Biochemist: Let's work through a nanobody aimed at the bL25 beta domain of a large ribosomal subunit protein from flowering plants. The two chains are given here, and residues are numbered sequentially along each.
Target: MFLVPKIHRDDEGNILNLVFAWAEDGSELKVEVPIVYTGEDACPGVKKGGTLVKIRKSLKYMCPSEHIPQKIEVDVSNLDIEDRVSIHDPVVHPSLKLLSKNESIPICKVKATYIDIESTEDA
Starting nanobody: EVQLVESGGGLVQPGGSLRLSCAASGVTSSFNEMGWFRQAPGKGREFVATHLSIGSRSRTNYADSVKGRFTISRDNAGNSVYLQMNSLRAEDTAVYYCLFRYVAVIGPGEKRQYWGQGTQVTVSS

Folding the sequences together gives this model.
Amino acid sequence: MFLVPKIHRDDEGNILNLVFAWAEDGSELKVEVPIVYTGEDACPGVKKGGTLVKIRKSLKYMCPSEHIPQKIEVDVSNLDIEDRVSIHDPVVHPSLKLLSKNESIPICKVKATYIDIESTEDA
Amino acid sequence: EVQLVESGGGLVQPGGSLRLSCAASGVTSSFNEMGWFRQAPGKGREFVATHLSIGSRSRTNYADSVKGRFTISRDNAGNSVYLQMNSLRAEDTAVYYCLFRYVAVIGPGEKRQYWGQGTQVTVSS
């Protein structure tokens, strides 16, 4: 037996506390893993007037005690209009099992904004 | 773990052409970026070109200094990226490094970015 940290989060995914729990060898934990977005300033879709829509704040995984993740880092610096990141796209250790559902709902997407026939952009 | 094998460098006269190849093995997500950076003696490593794979779509980017002369492409059957270099100039002389990068990773522990060992390109009369 040994102590294993557990991450406790509020409804928005913010970390509230870190708790240690007794764990047996080979035990698994349900973990809400927060998503961190990087590269927004460089995102081509946003530079073209689109909107980065951050749909999910976290993903839930079943994690063995020896592979407890801290965050999902999503680099959006090369995403353009109509691109999206799916819940299956993050690279994860093979022992982790994705528990989050509704696979048609992405982590994030870049959507176009409405543009008049004439340009509305004033530089 | 991703491993990168570069090839195709060499010596070429100004105005000539070379094609660089980079084969990636151990790739576990098709949502990734591959590309080329280069480093001339006494300079920092500079961006040349990238190819981003986004499901069924892709995007390429080029440094201004190589636009119209270099073309990046990717082999659909394998995780290989190519750089066709035309109209080569002396200032293109450098070690060319392959880059591989995942778009999204869960961590800590999962490596996002990988570099090749480099291949020398020399453009000389």
How does the starting design sit?

Structural biologist: Its three loops cover target strands around Glu73 to Asp75 and Glu82 to Val85, plus the loops beside them. CDR3 does much of the work: Val103, Ala104, Val105 and Ile106 pair backbone to backbone with the target, while Arg112 forms a salt bridge with target Glu73. In CDR2, Arg57 and Arg59 form salt bridges with target Asp83. In CDR1, Phe31 lies against target Val85 and Asp89. Keep in mind that every structure and effect here is computed, by comparing interfaces in predicted models, and none is measured. Whether any of these designs really binds is unknown.

Biochemist: First candidate, in CDR3: how does Ile106 to Tyr look for binding?

Structural biologist: Poor; predicted binding deteriorates, so the parent stays. Ile106 sits among target Val33, Tyr61, Pro69, Ile72, Val92 and Leu96, a largely greasy pocket, and its backbone pairs with Val91. The model can't place Tyr106 reliably. Probably the larger, more polar ring fits that pocket badly.

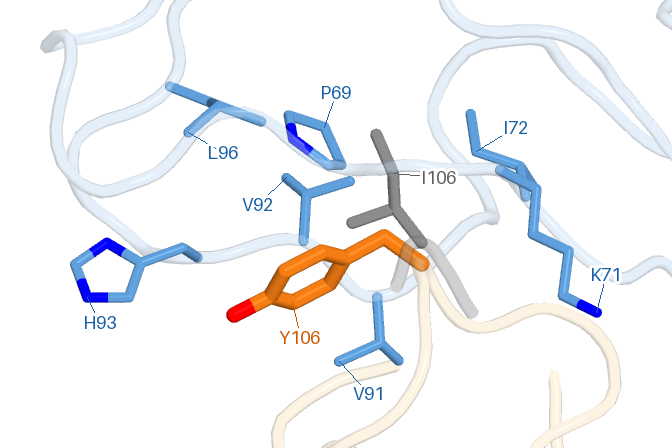
Close-up of Ile106 to Tyr, with the old side chain in gray, the new one in orange and target residues including Ile72, Val91 and Val92 in blue. Dashes in these pictures mark polar contacts in a single prediction; the description keeps to bonds found in a majority of the models.

Biochemist: Still in CDR3, does Arg101 to Tyr with Tyr102 to Ile make the binder–target association less stable?

Structural biologist: Yes, the association is predicted to become less stable, and the parent is kept. Arg101 only grazes target Asp75, whereas Tyr102 rests on target Val91. Neither replacement gets a trustworthy position. One possible reason is the loss of the aromatic ring beside Val91, but the two changes came together, so the blame can't be divided.

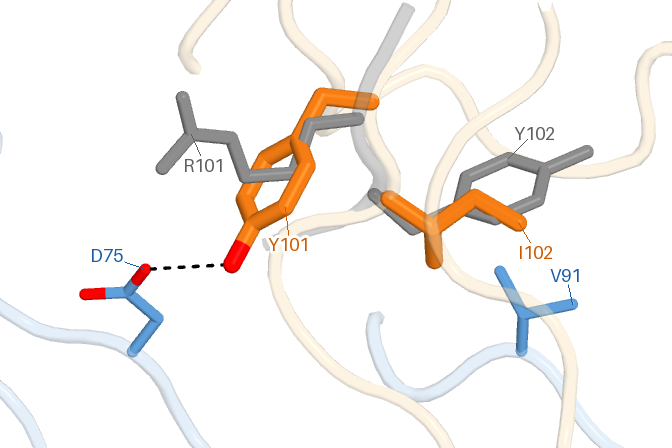
Close-up of Arg101 to Tyr and Tyr102 to Ile, with target Asp75 and Val91.

Biochemist: If you tried Phe31 to His in CDR1 and Ile106 to Val in CDR3, what outcome for binding would you anticipate?

Structural biologist: An improvement, according to the predictions, and this candidate becomes the parent. His31 gives up Phe31's contact with target Val85 but stays against Asp89 and gains a hydrogen bond to it. Val106 keeps the backbone pairing with Val91 and still touches Tyr61, Pro69, Ile72 and Val92, though it lets go of Val33 and Leu96. A polar side chain plausibly suits acidic Asp89 better than Phe did. Still, nothing here separates the two changes.

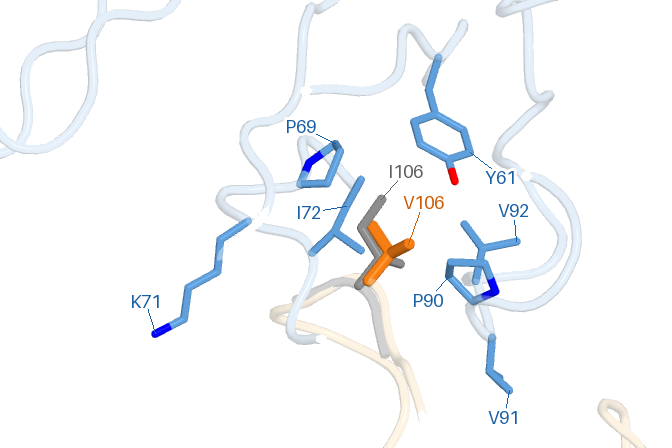
Close-up of Ile106 to Val, with target residues including Tyr61, Pro69, Ile72 and Val92.

Biochemist: Back in CDR1, what's the verdict on Ser29 to Gly?

Structural biologist: Favourable: predicted binding improves, and the parent now carries Gly29. That is surprising on contacts alone, because Ser29's side chain had a hydrogen bond to the backbone of target Asp89, and Gly29 merely brushes Val91. Elsewhere, the binder's Ile54 regains its contact with target Asp83. The contacts don't really explain the gain.

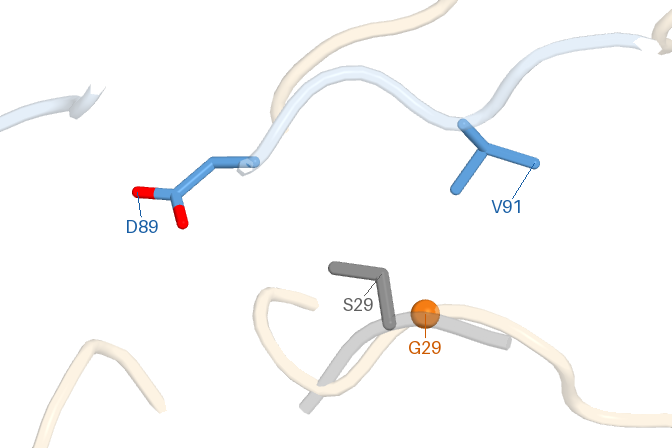
Close-up of Ser29 to Gly, with target Asp89 and Val91.

Biochemist: Would you expect Arg57 to Lys in CDR2, with Tyr102 to Thr and Gly107 to Asn in CDR3, to loosen this binder's hold on the target?

Structural biologist: Yes, the predicted hold loosens, so the parent is unchanged. Lys57 keeps the salt bridge with target Asp83 but loses Arg57's hydrogen bond to the backbone of Ile81 and its contact with Glu82. Thr102 still touches Val91. Asn107 even adds contacts, with target Lys71 and Glu73. Perhaps Lys, with fewer hydrogen-bonding groups than Arg, is a weaker substitute here, but three changes are mixed together.

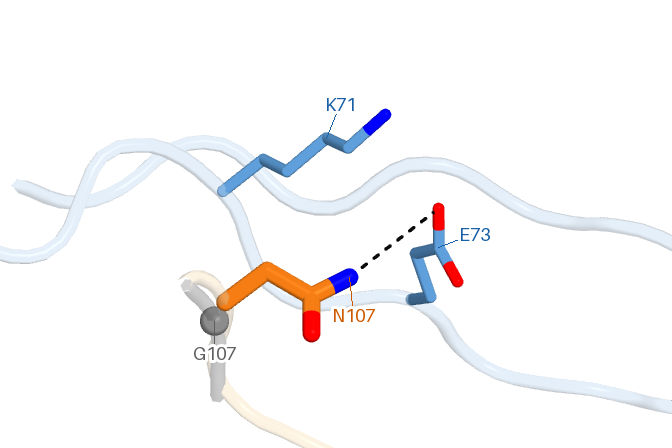
Close-up of Gly107 to Asn, with target Lys71 and Glu73.

Biochemist: If it isn't too much trouble, could you let me know whether Ala104 to Gly, in CDR3, is likely to hurt the interaction with the target?

Structural biologist: Yes, it likely hurts it, and by a large margin. The parent stays. Ala104 touches target Val74 and Pro90 while its backbone pairs with Val91. Gly104 keeps the pairing but loses both side-chain contacts, and the binder's Pro108 also comes away from target Gln70. Losing that small methyl group, and gaining a floppier backbone, may be the cost. As the only change, it makes Ala104 look important.

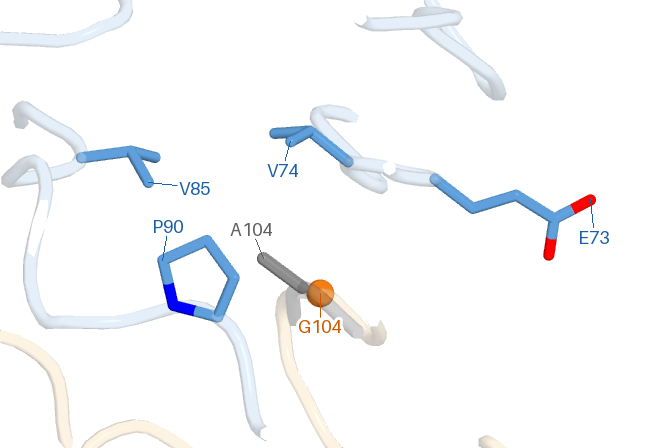
Close-up of Ala104 to Gly, with target Glu73, Val74, Val85 and Pro90.

Biochemist: How does a candidate with Arg59 to Met in CDR2, plus Val103 to Met and Gly107 to Gln in CDR3, look for binding?

Structural biologist: Poor; predicted binding deteriorates severely, and the parent is retained. Arg59 forms salt bridges with target Asp80 and Asp83 and a hydrogen bond to the backbone of Asn78. Val103 and Gly107 pair through their backbones with Asp75 and with Gln70 and Lys71. None of the three new residues is placed dependably. Uncharged Met can't replace Arg59's salt bridges, which may be part of the trouble, though the changes aren't separated.

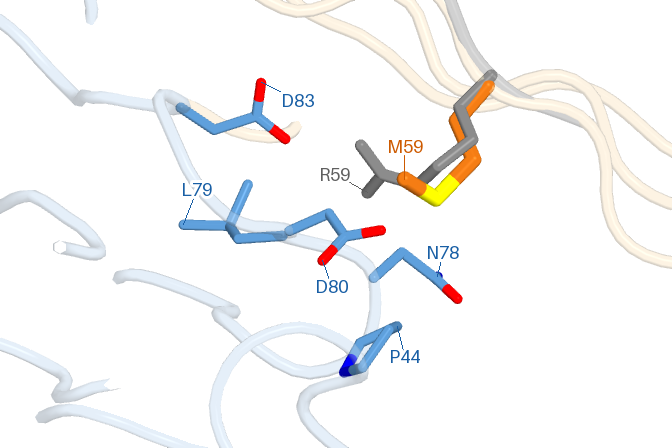
Close-up of Arg59 to Met, laid onto the earlier design's pose, with target residues including Asn78, Asp80 and Asp83.

Biochemist: Does Ser30 to Arg in CDR1, with Pro108 to Glu in CDR3, make the association less stable?

Structural biologist: No, predicted stability is about the same, and the parent carries on. Ser30 has no steady partner, whereas Arg30 forms a salt bridge with target Asp89. Glu108 keeps Gln70 but drops Pro69, and neighbouring Gly107 loses its backbone bond to Gln70. The new charge pair may be offset by those losses.

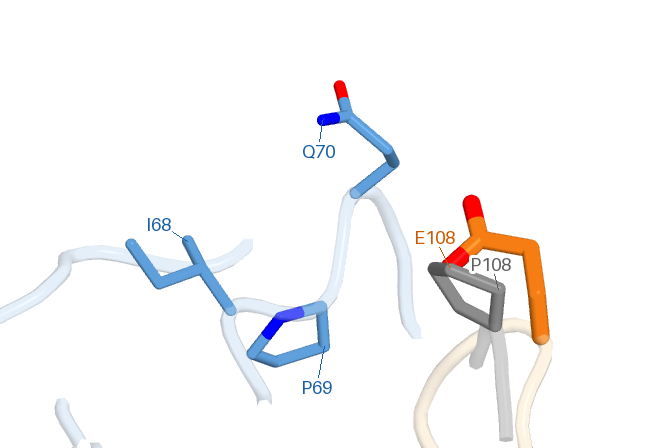
Close-up of Pro108 to Glu, with target Ile68, Pro69 and Gln70.

Biochemist: If you tried Thr28 to Arg and Ser30 to Arg in CDR1, together with Gly107 to Val in CDR3, what would you anticipate?

Structural biologist: An improvement in predicted binding, and this becomes the parent. Arg28 and Val107 both rest on target Val91, and Arg30 again pairs with Asp89. The whole pose shifts: Gly107's backbone bonds to Gln70 and Lys71 go, Ile54 reaches Asn78 and Leu79, and Arg101 gains a hydrogen bond to Asn78. Added positive charge near an acidic patch is a reasonable explanation, but no single change can claim the credit.

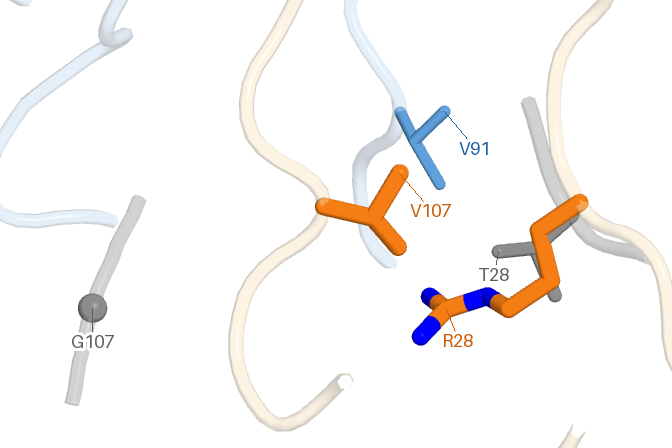
Close-up of Gly107 to Val and Thr28 to Arg, with the old binder laid onto the new pose and target Val91 shown.

Biochemist: What's the verdict on Val105 to Lys, in CDR3?

Structural biologist: Unfavourable, with much weaker predicted binding. The parent holds. In the shifted pose, Val105 lies against target Asp89. With Lys105 the pose moves again: its backbone pairs with Glu73, and Ile54 and Arg101 lose their contacts with Asn78. Lys105 shows no salt bridge to repay the swap of a compact, greasy side chain for a long, charged one.

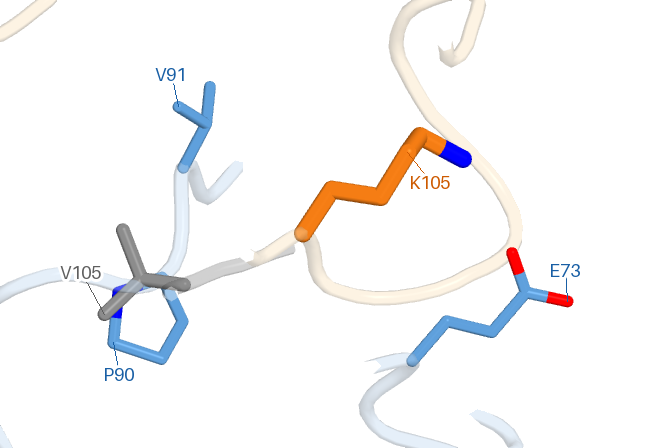
Close-up of Val105 to Lys, with the old binder laid onto the new pose and target Glu73, Pro90 and Val91 shown.

Biochemist: Would you expect Arg28 to Thr in CDR1, Ile54 to Arg in CDR2 and Val107 to Ile in CDR3 to loosen the hold?

Structural biologist: No, the predicted hold is essentially unchanged, so the parent remains. Thr28 just skims Val91. Arg54 trades Ile54's contacts with Asn78, Leu79 and Asp83 for a salt bridge with Asp89. Ile107 pairs through its backbone with Gln70 and Lys71. The pose shifts, and Glu33 picks up Asn78 as Arg101 loses it. Gains and losses seem to balance.

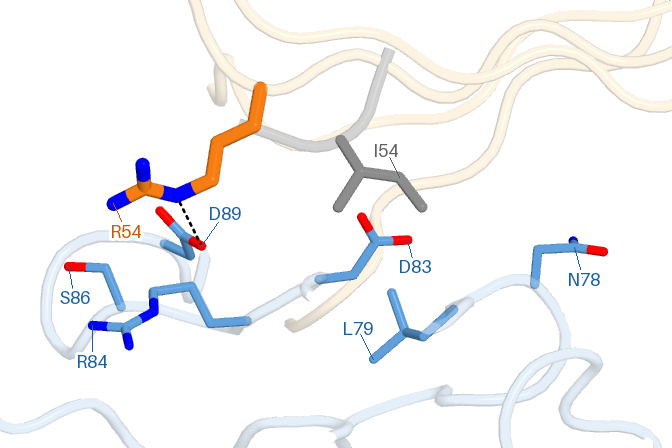
Close-up of Ile54 to Arg, with target residues including Asn78, Asp83 and Asp89.

Biochemist: Could you let me know whether three neighbouring CDR3 changes, Val103 to His, Ala104 to Asn and Val105 to Tyr, are likely to hurt the interaction?

Structural biologist: Yes, they likely hurt it badly, and the parent is kept. His103 actually gains hydrogen bonds to target Asp75 and Asn78. But Asn104 loses Ala104's backbone pairing with Asp75, Tyr105 leaves Asp89, and His31 loses its hydrogen bond to Asp89 as the pose moves. Bulkier, more polar side chains may not suit this tight stretch, though the three can't be told apart.

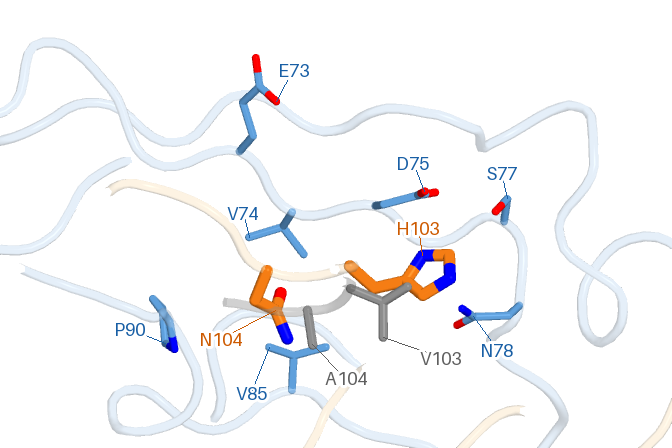
Close-up of Ala104 to Asn and Val103 to His, with the old binder laid onto the new pose and target residues including Asp75, Asn78 and Pro90.

Biochemist: How does Arg28 to Thr with His31 to Tyr, both in CDR1, and Ala104 to Gly in CDR3 look for binding?

Structural biologist: Poor; predicted binding falls sharply, and the parent stands. Tyr31 does well by itself, touching target Val85 and Asp89 and hydrogen bonding to Asp89 and the backbone of Arg84. Gly104, however, loses the pairing with Asp75 and only skirts Glu73 and Val74. Ala104 to Gly was also very costly alone, in the earlier pose, so it is a likely contributor.

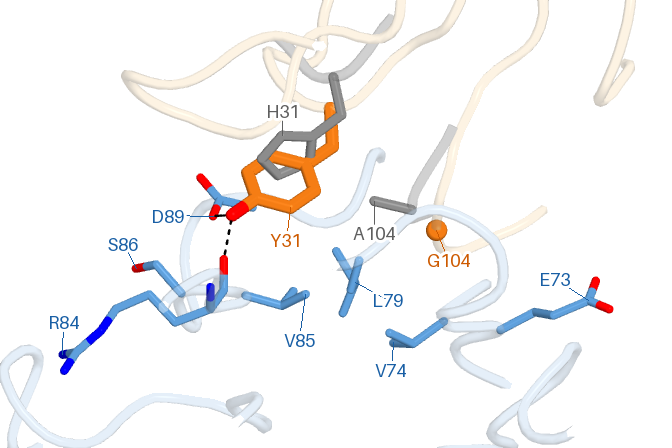
Close-up of His31 to Tyr and Ala104 to Gly, with target residues including Val74, Arg84, Val85 and Asp89.

Biochemist: Does Arg28 to Asn in CDR1, with Ala104 to Leu in CDR3, make the association less stable?

Structural biologist: Yes, it is predicted to become less stable, leaving the parent in place. Asn28 scarcely meets Val91. Leu104 keeps the backbone pairing with Asp75 and adds contacts with Leu79 and Val85, yet Ile54 loses Leu79 and Asp83, and Arg57 loses Glu82. The larger Leu may crowd CDR2's contacts, though Asn28 could share the blame.

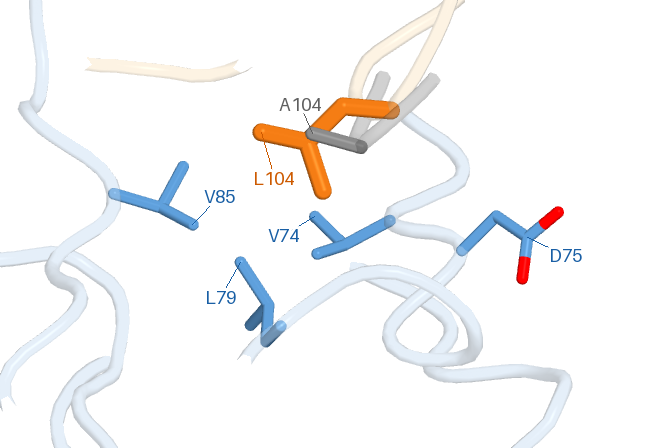
Close-up of Ala104 to Leu, with target Val74, Asp75, Leu79 and Val85.

Biochemist: If you tried Leu52 to Gly, in CDR2, what outcome would you anticipate?

Structural biologist: A decline in predicted binding, so the parent is not replaced. Leu52 has only a marginal contact with target Asn78, and Gly52 has none. The pose shifts, and both Arg59 and Arg101 lose their hydrogen bonds to Asn78. Leu52 may matter mostly by bulk, helping to hold the loop in place.

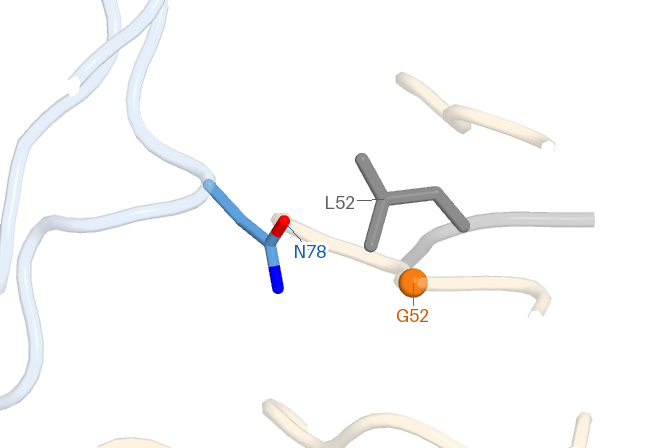
Close-up of Leu52 to Gly, with target Asn78.

Biochemist: So which design ends up on top?

Structural biologist: The one with Arg28, Arg30 and Val107 added to His31, Val106 and Gly29. It is predicted to bind far better than the starting design.
Best design: EVQLVESGGGLVQPGGSLRLSCAASGVRGRHNEMGWFRQAPGKGREFVATHLSIGSRSRTNYADSVKGRFTISRDNAGNSVYLQMNSLRAEDTAVYYCLFRYVAVVVPGEKRQYWGQGTQVTVSS

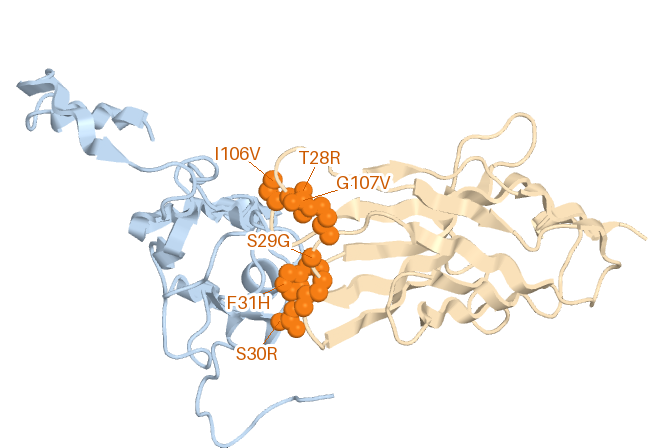
The whole final complex, with the target in pale blue, the binder in pale orange and the side chains that differ from the start as orange spheres.

Biochemist: What does this target want from a binder, then?

Structural biologist: The predictions favor positive charge facing its acidic residues. Arg57 and Arg59 reach Asp83, and Arg30 reaches Asp89; candidates altering Arg57 or Arg59 fared worse, though always alongside other changes. At position 31, a side chain that can hydrogen bond to Asp89 looks suitable, and Gly29 is favored on its own evidence.

In CDR3, keep Ala104: Gly is very costly alone, and the candidates with Asn or Leu there also lost ground. Keep Val105 small and greasy, since Lys is strongly disfavored. Position 106 suits a modest aliphatic side chain, not Tyr. Position 107 is context-dependent: Val came with a gain, Ile with no change, and Asn and Gln with losses, all in mixed candidates. Keep Leu52 as well, despite its slim contact. Above all, avoid judging a change by its new contacts alone, because several candidates gained some and were still predicted to bind worse.